Student: How does the starting nanobody sit on its target, a Rieske 2Fe-2S domain-containing protein from unclassified Caldilineaceae?

Target: MRKNMTLQTPSINRREFLVYSWAASVVVVTSQIAIANGLLMYPRFRAGEFGGEFHWGSLSALPSPDAPPQSNPIGKFWLVNTAEGPRALYMVCPHLGCLYKWVAANNRFECPCHASQFTREGMLIRGPAPRGLDQFAVEVTDGTEVVVQTGRRIKGLPRS

Starting nanobody: EVQLVESGGGVVQPGGSLRLSCVASRIGYKLYVIAWYRQTPGNQRDWLATIWIGSRTRYADSVKGRFTVSRDNAKNTVYLQMNSLRPEDTALYYCRDGLQQYWGQGTLVTVSS

Predicted structure:
């Protein structure tokens, strides 16, 4: 009588092969999507780069609230002290994204594209802009150091 | 994240006084720069006064001489003393963090006979 001994191999039928192959492909694709999304969500901001921290100096060494604003093109902000507190104003006009500038003769910010005007506090005076200047968060670290967080943008106040 | 909490609003007769308080909702959140505002219906918020942690102050001309801003650093609390109140001072009063720019919910002050 012939021995019906067969090697035990993983035998899968055509349907099982297609299901396993499809399932493996789904796992690979979803894993790649999850990894890509995880990498996009991972914060990569460095100090001194846009999106990161910018150090201004000691809180006690802040300039006068009447002093001219100071630009920081790398951080994309105007640094201004005001009677209401210090501000880090985003350089981009909220209308259509032009770069506005400080006009000392008029003691205000003016956008050259469509003539939007803003106070030194970043409030809209006139023009087509839908809101005041956006800002970056200003913090105090180590009890004394003023830091601008360009990764945290605050929308300007809407037109009243 | 952090909220500021105003208190001390109420109803007062013309010529009366009120003291408003501003505290942070989070324990340990230090109030370095606090500004006071008020808002009447249909209008934008008007800046009134600012106080820095070193107790330096600035006032809007409209309230200079009648309002006094002060701070108690041990209690991490900022005050707005309002004297000689007038019906036109009726408004919702806010404190705002001058660094992080957090707003409070506001406290209503009504001056009427």
């Amino acid at each position: 009588m012939r021995k019906n001994m067969t090697l035990q191999t993983p035998s899968i039928n055509r349907r099982e092969f297609l299901v396993y192959s499809w399932a493996a492909s789904v796992v690979v694709v979803t894993s790649q999507i999850a990894i890509a999304n995880g990498l996009l969500m991972y914060p990569r901001f460095r100090a001194g780069e846009f999106g990161g921290e910018f150090h201004w100096g000691s809180l006690s060494a802040l300039p006068s609230p009447d002093a001219p604003p100071q630009s920081n093109p790398i951080g994309k902000f105007w640094l201004v002290n005001t009677a209401e507190g210090p501000r880090a104003l985003y350089m981009v006009c909220p209308h259509l994204g032009c770069l506005y500038k400080w006009v000392a003769a008029n003691n205000r910010f003016e956008c050259p594209c469509h003539a939007s005007q803003f106070t030194r506090e970043g409030m809209l005076i006139r023009g087509p802009a839908p809101r005041g200047l956006d800002q970056f968060a200003v913090e105090v670290t180590d009890g004394t150091e003023v830091v601008v967080q360009t990764g945290r943008r605050i929308k300007g106040l809407p037109r009243s | 994240e952090v909220q500021l909490v105003e208190s001390g609003g109420g109803v007062v007769q013309p010529g009366g006084s009120l003291r408003l308080s501003c505290v942070a909702s989070r324990i340990g959140y230090k109030l370095y720069v606090i500004a006071w505002y008020r808002q009447t219906p249909g209008n934008q918020r008007d800046w009134l006064a600012t106080i820095w942690i070193g107790s330096r102050t600035r006032y809007a001309d409209s309230v200079k001489g009648r309002f006094t801003v002060s701070r108690d650093n041990a209690k991490n609390t900022v005050y707005l003393q309002m004297n000689s109140l007038r019906p036109e001072d009726t408004a919702l009063y806010y404190c705002r963090d001058g660094l992080q720019q957090y707003w409070g919910q506001g406290t209503l002050v009504t001056v009427s006979s």

Tutor: Every structure and binding outcome here is computed, not measured. Numbering runs sequentially along each chain, without an antibody scheme.

The nanobody's Tyr37, Trp47 and Thr50 gather around the target's Ala83–Glu84 loop, while its Tyr32 lies against the target's Leu59 and Val140. In CDR3, Leu99 covers the target's Pro86, Val138 and Val140, and Gln100 and Tyr102 hydrogen-bond to the target's Arg152. We compare each nanobody variant with the reference, the best design so far.

Student: Could tryptophan in place of Tyr32 weaken the interaction?

Tutor: Yes, it likely does. Tyrosine in CDR1 rests on the target's hydrophobic Leu59 and Val140, whereas the tryptophan variant cannot be placed reliably. The larger ring may not fit.

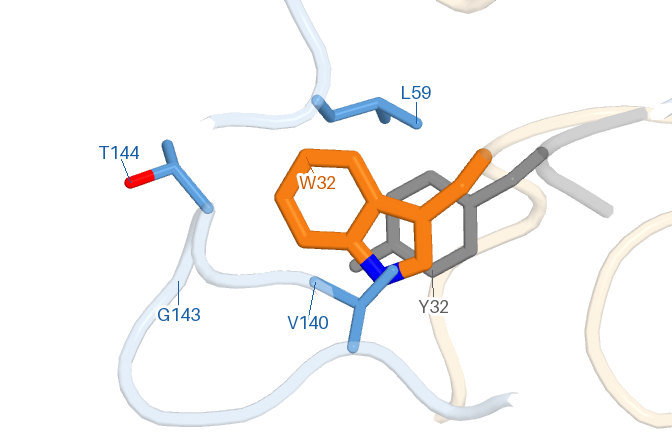
Tryptophan in place of Tyr32 near the target's Leu59 and Val140, with the old side chain gray, the new one orange and target residues blue. Each close-up shows one of several predicted models, with close polar atoms joined by dashes; a bond that most other predictions lack is treated as absent in the text.

Student: Is the variant with asparagine in place of Thr50 a stronger binder?

Tutor: No, it is predicted to be weaker, and its position is uncertain. Threonine in CDR2 hydrogen-bonds to the backbone of the target's Ala83. Asparagine is also polar, but may hold its donor at the wrong distance.

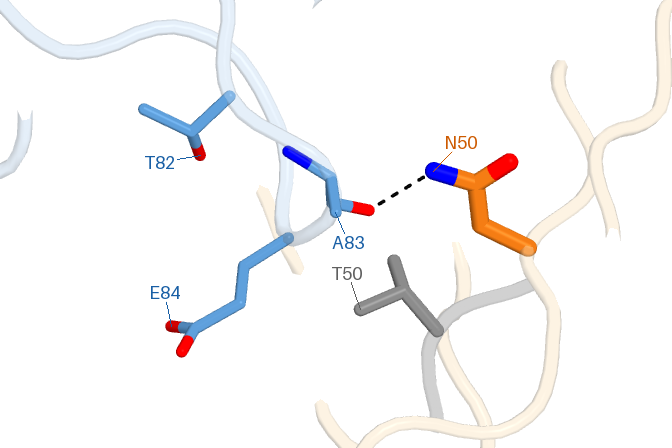
Asparagine in place of Thr50 beside the target's Ala83 and Glu84.

Student: Where does tyrosine in place of Gly98, with tryptophan in place of Gln100, land?

Tutor: Far below the reference in the predictions, with no dependable arrangement. Gly98's backbone bonds to the target's Arg87, and Gln100 to its Arg152. Either new ring might crowd those contacts.

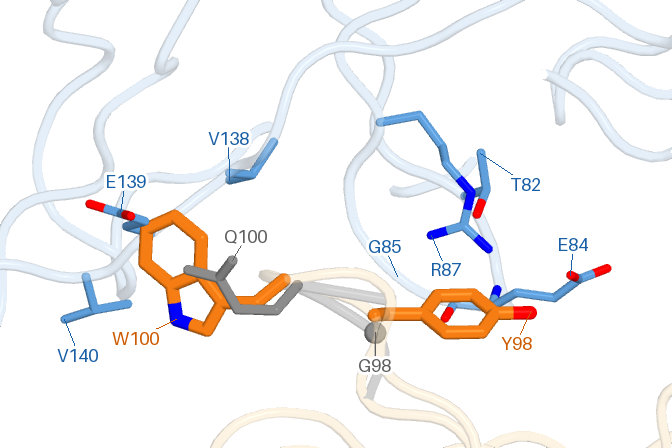
Tyrosine in place of Gly98 and tryptophan in place of Gln100, overlaid on the reference pose near the target's Arg87 and Val138.

Student: Could methionine in place of Leu99, with tryptophan in place of Tyr102, weaken binding?

Tutor: Yes, probably, and the modelled placement becomes doubtful. Methionine may fill the target's Pro86–Val138–Val140 patch less snugly than leucine, and tryptophan lacks tyrosine's hydroxyl for the target's Arg152. Their effects cannot be separated.

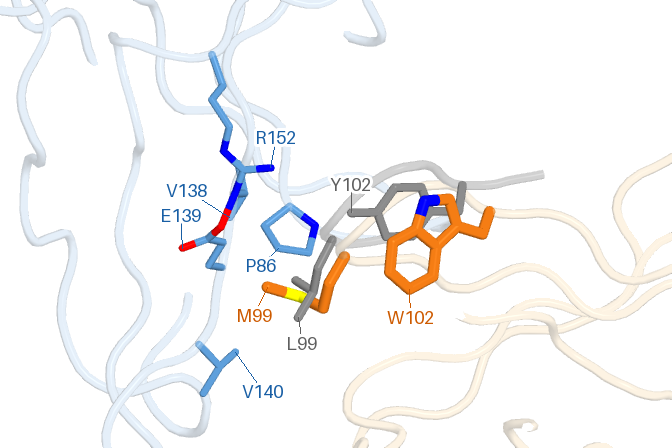
Methionine in place of Leu99 and tryptophan in place of Tyr102 near the target's Val138 and Arg152.

Student: Does serine in place of Gly98, with proline in place of Tyr102, give a stronger binder?

Tutor: No, a much weaker one is expected, without a settled orientation. Proline's side chain cannot reproduce tyrosine's bond to the target's Arg152, and either substitution could reshape CDR3 near the target's Arg87.

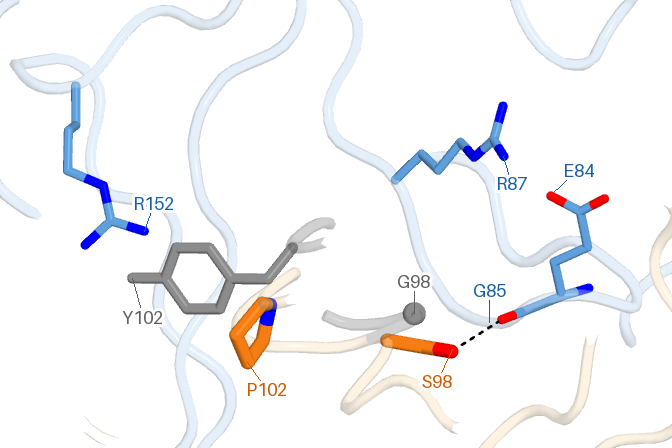
Serine in place of Gly98 and proline in place of Tyr102 near the target's Arg87 and Arg152.

Student: Where does arginine in place of Ala35, with serine in place of Leu99, fall?

Tutor: Far below the reference, by prediction, and its docking is unresolved. Ala35 only grazes the target's Glu84. Arginine offers a complementary charge but may lack room, while serine gives up leucine's hydrophobic bulk.

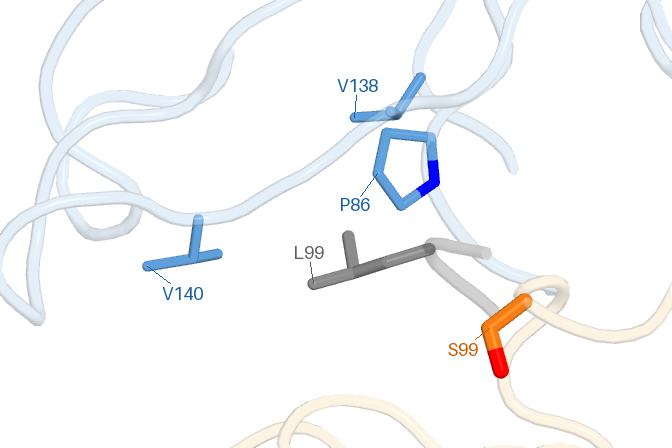
Serine in place of Leu99, overlaid on the reference pose beside the target's Pro86, Val138 and Val140.

Student: Could isoleucine in place of Trp52 weaken the interaction?

Tutor: Unlikely; it should strengthen it. This CDR2 tryptophan merely brushes the target's Thr82, Ala83 and Gly85, while isoleucine settles against its Leu59, a plausible hydrophobic gain. This variant becomes the reference.

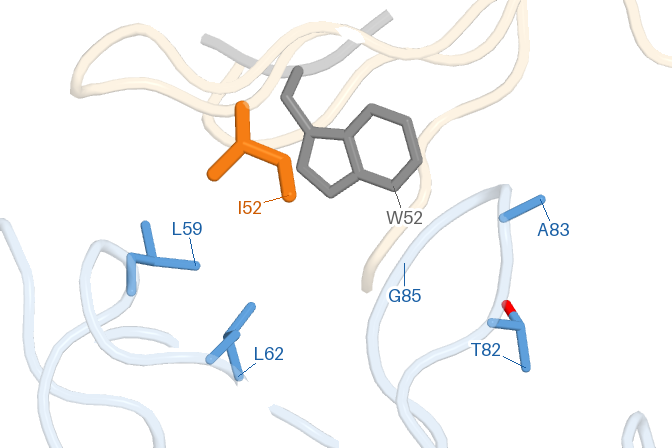
Isoleucine in place of Trp52 near the target's Leu59, Ala83 and Gly85.

Student: Is the variant with histidine in place of Thr50 and arginine in place of Gly98 stronger?

Tutor: No, it is computed to be much weaker, with no trustworthy placement. Histidine may disrupt threonine's bond to the target's Ala83 backbone, and arginine adds bulk and positive charge near the target's Arg87.

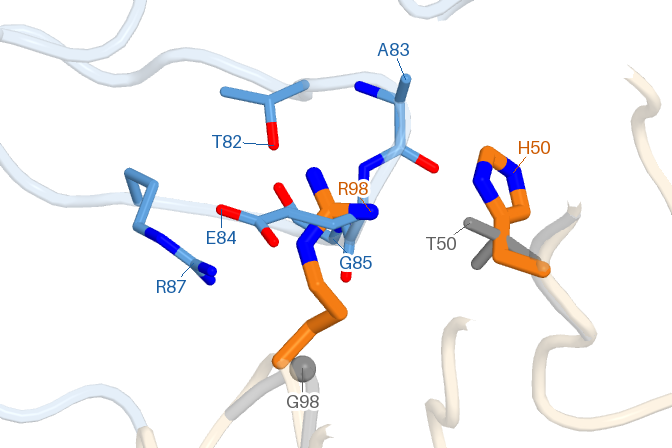
Histidine in place of Thr50 and arginine in place of Gly98, overlaid on the reference pose near the target's Ala83 and Arg87.

Student: Where does leucine in place of Ala35 land?

Tutor: Far below the reference in predicted binding, and its position is unclear. In this reference, alanine already sits against the target's Glu84. Together with the arginine variant, this suggests little room for a larger side chain.

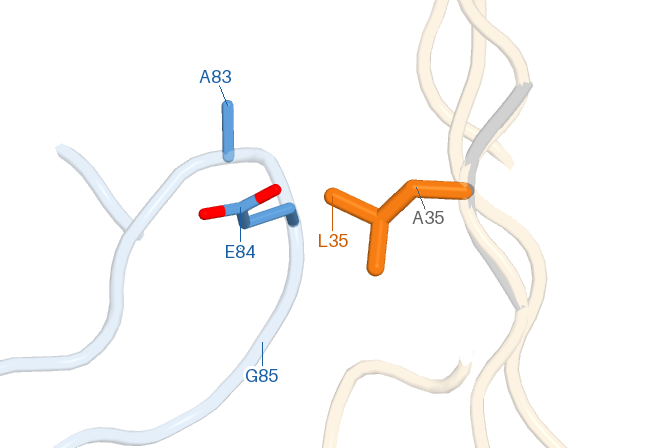
Leucine in place of Ala35, overlaid on the reference pose beside the target's Glu84.

Student: Could alanine in place of Gly98, with asparagine in place of Gln100, weaken binding?

Tutor: Yes, likely by a lot, and no reliable complex emerges. Gln100 here bonds to the target's Val138 backbone and Arg152, which shorter asparagine may struggle to bridge. Alanine might also disturb the backbone bond to the target's Arg87.

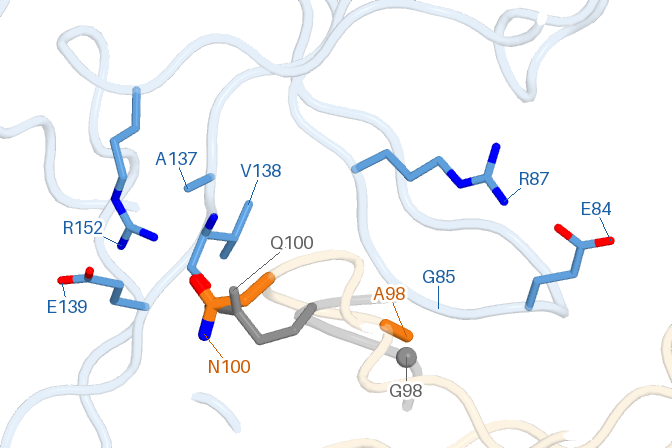
Alanine in place of Gly98 and asparagine in place of Gln100 near the target's Arg87, Val138 and Arg152.

Student: Does phenylalanine in place of Ile52, with alanine in place of Gly98, bind more strongly?

Tutor: Yes, according to the prediction, and both substitutions enter the reference. The nanobody shifts: position 52 moves from the target's Leu59 to its Gly85, and Ala98 skims the target's Glu84, Gly85 and Pro86, without the bond to Arg87.

The nanobody's Ile53 now meets the target's Leu59, and its Gln44 bonds to the target's Ser160. Leu99 loses the target's Val140, and Gln101 its Arg87. Neither substitution earns sole credit, but alanine is evidently tolerable here, casting suspicion on the earlier asparagine.

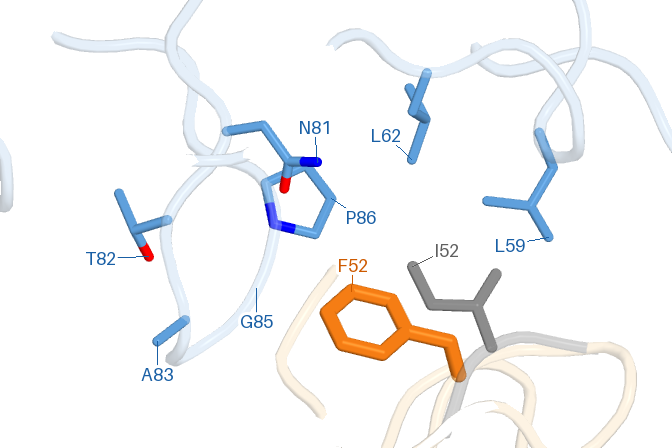
Phenylalanine in place of Ile52 near the target's Leu59 and Gly85.

Student: Where does tryptophan in place of Phe52, with tyrosine in place of Arg58, land?

Tutor: Above the reference in the predictions, so both carry forward. Beyond phenylalanine's contact at Gly85, the target offers Leu59, Leu62, Asn81 and Pro86, and tryptophan lies against these instead. Tyr58 rests on the target's Pro65 and Ala83, which arginine only grazed. The nanobody's Thr50 gains a bond to the target's Glu84 backbone, though its Ile53 leaves the target's Leu59.

Tryptophan made little contact here at the start, so its fit seems to depend on the shifted pose.

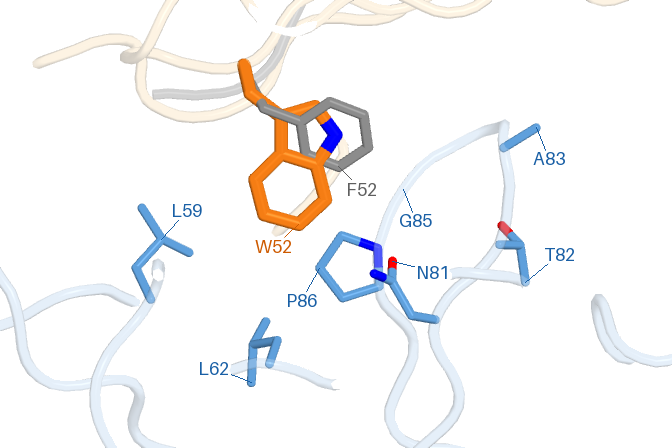
Tryptophan in place of Phe52 among the target's Leu59, Leu62, Asn81 and Pro86.

Student: Could isoleucine in place of Tyr32, with glutamate in place of Arg96, weaken the interaction?

Tutor: Yes, a large loss is predicted. Isoleucine still meets the target's Leu59 and Val140. Glutamate removes a like-charge pairing with the target's Arg87 but finds no steady partner. The nanobody's Tyr37 and Gln101 also lose packing against the target's Glu84 and Gln135, respectively. These contacts do not fully explain the drop.

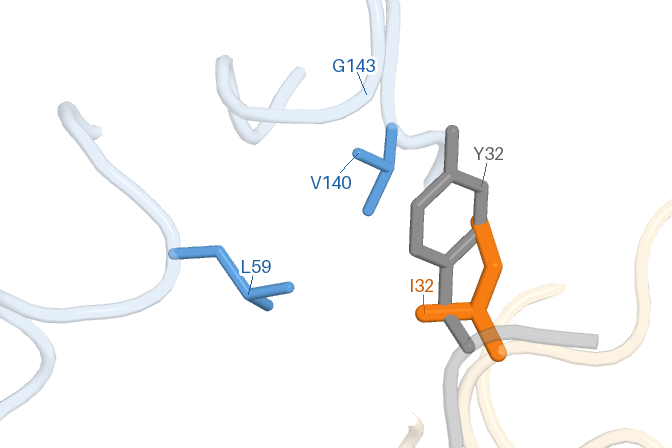
Isoleucine in place of Tyr32 beside the target's Leu59 and Val140.

Student: Is the variant with arginine in place of Tyr58 and asparagine in place of Gln100 stronger?

Tutor: No, it is predicted to be far weaker. Arginine hardly reaches the target's Pro65 and Ala83. Asparagine keeps the bond to the target's Arg152 but loses glutamine's backbone pairing with Val138 and contact with Glu139. Thr50 also loses its bond to the target's Glu84 backbone. Both substitutions may contribute.

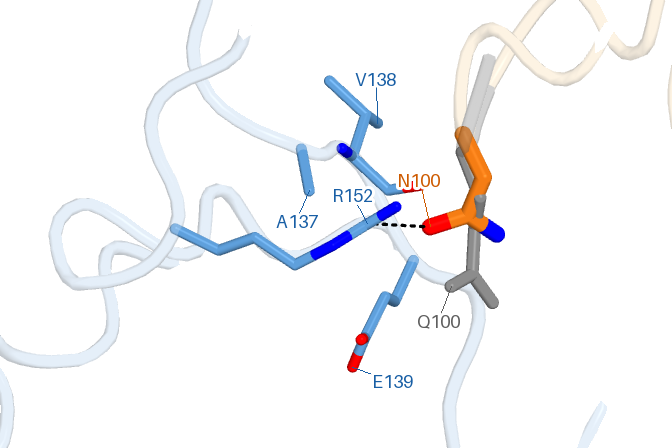
Asparagine in place of Gln100 near the target's Val138, Glu139 and Arg152.

Student: Where does glutamine in place of Tyr58 fall?

Tutor: Below the reference, as modelled. Glutamine keeps the target's Ala83 but loses its Pro65, and Thr50's bond to the target's Glu84 backbone disappears again. This single substitution supports a role for tyrosine, whose flat ring probably suits proline.

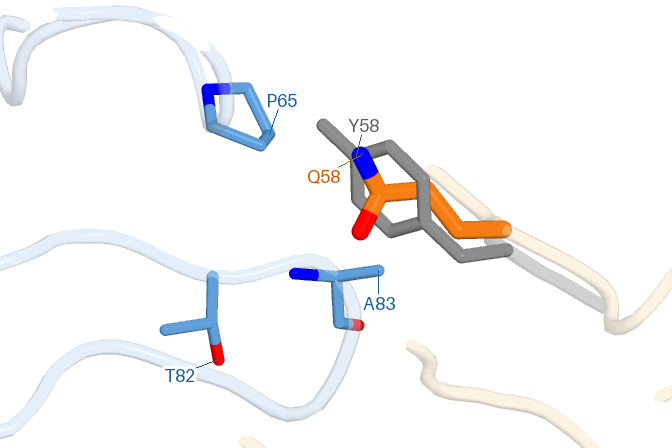
Glutamine in place of Tyr58 near the target's Pro65 and Ala83.

Student: Could tyrosine in place of Ala98, with valine in place of Gln100, weaken binding?

Tutor: Yes, likely by a wide margin, and the placement is unreliable. Tyrosine may crowd the target's Glu84–Pro86 stretch, which alanine just skims, and valine's side chain cannot hydrogen-bond to the target's Arg152.

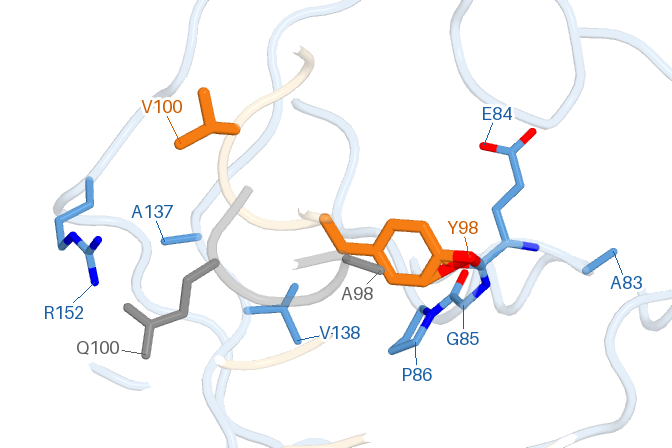
Tyrosine in place of Ala98 and valine in place of Gln100 near the target's Gly85, Pro86 and Arg152.

Student: Which design is best overall, and what does this target want?

Tutor: The best has tyrosine in place of Arg58 and alanine in place of Gly98, with Trp52 restored. Its predicted binding is far better than the start's, though confidence in the interface is moderate.

Final nanobody: EVQLVESGGGVVQPGGSLRLSCVASRIGYKLYVIAWYRQTPGNQRDWLATIWIGSRTYYADSVKGRFTVSRDNAKNTVYLQMNSLRPEDTALYYCRDALQQYWGQGTLVTVSS

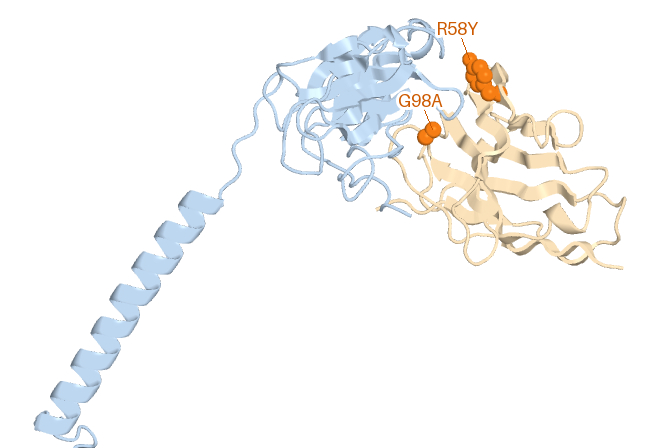
The final complex, with the target pale blue, the nanobody pale orange and side chains that differ from the start as orange spheres.

Tutor: The predictions favor aromatic nanobody side chains on the target's hydrophobic patches: Tyr32 on Leu59 and Val140, Trp52 on Leu59, Leu62 and Pro86, and Tyr58 on Pro65 and Ala83. Around the target's Ala83–Glu84 loop, they favor Thr50's compact hydroxyl and a small residue at 35, alongside Tyr37 and Trp47.

In CDR3, they favor hydrophobic Leu99 and polar Gln100 pairing through their backbones with the target's Val138, and Gln100 and Tyr102 bonding to its Arg152, although these positions change only in paired substitutions. They argue against enlarging Tyr32 or Ala35, putting bulk at 98, shortening Gln100, or assuming that reversing Arg96's charge will help.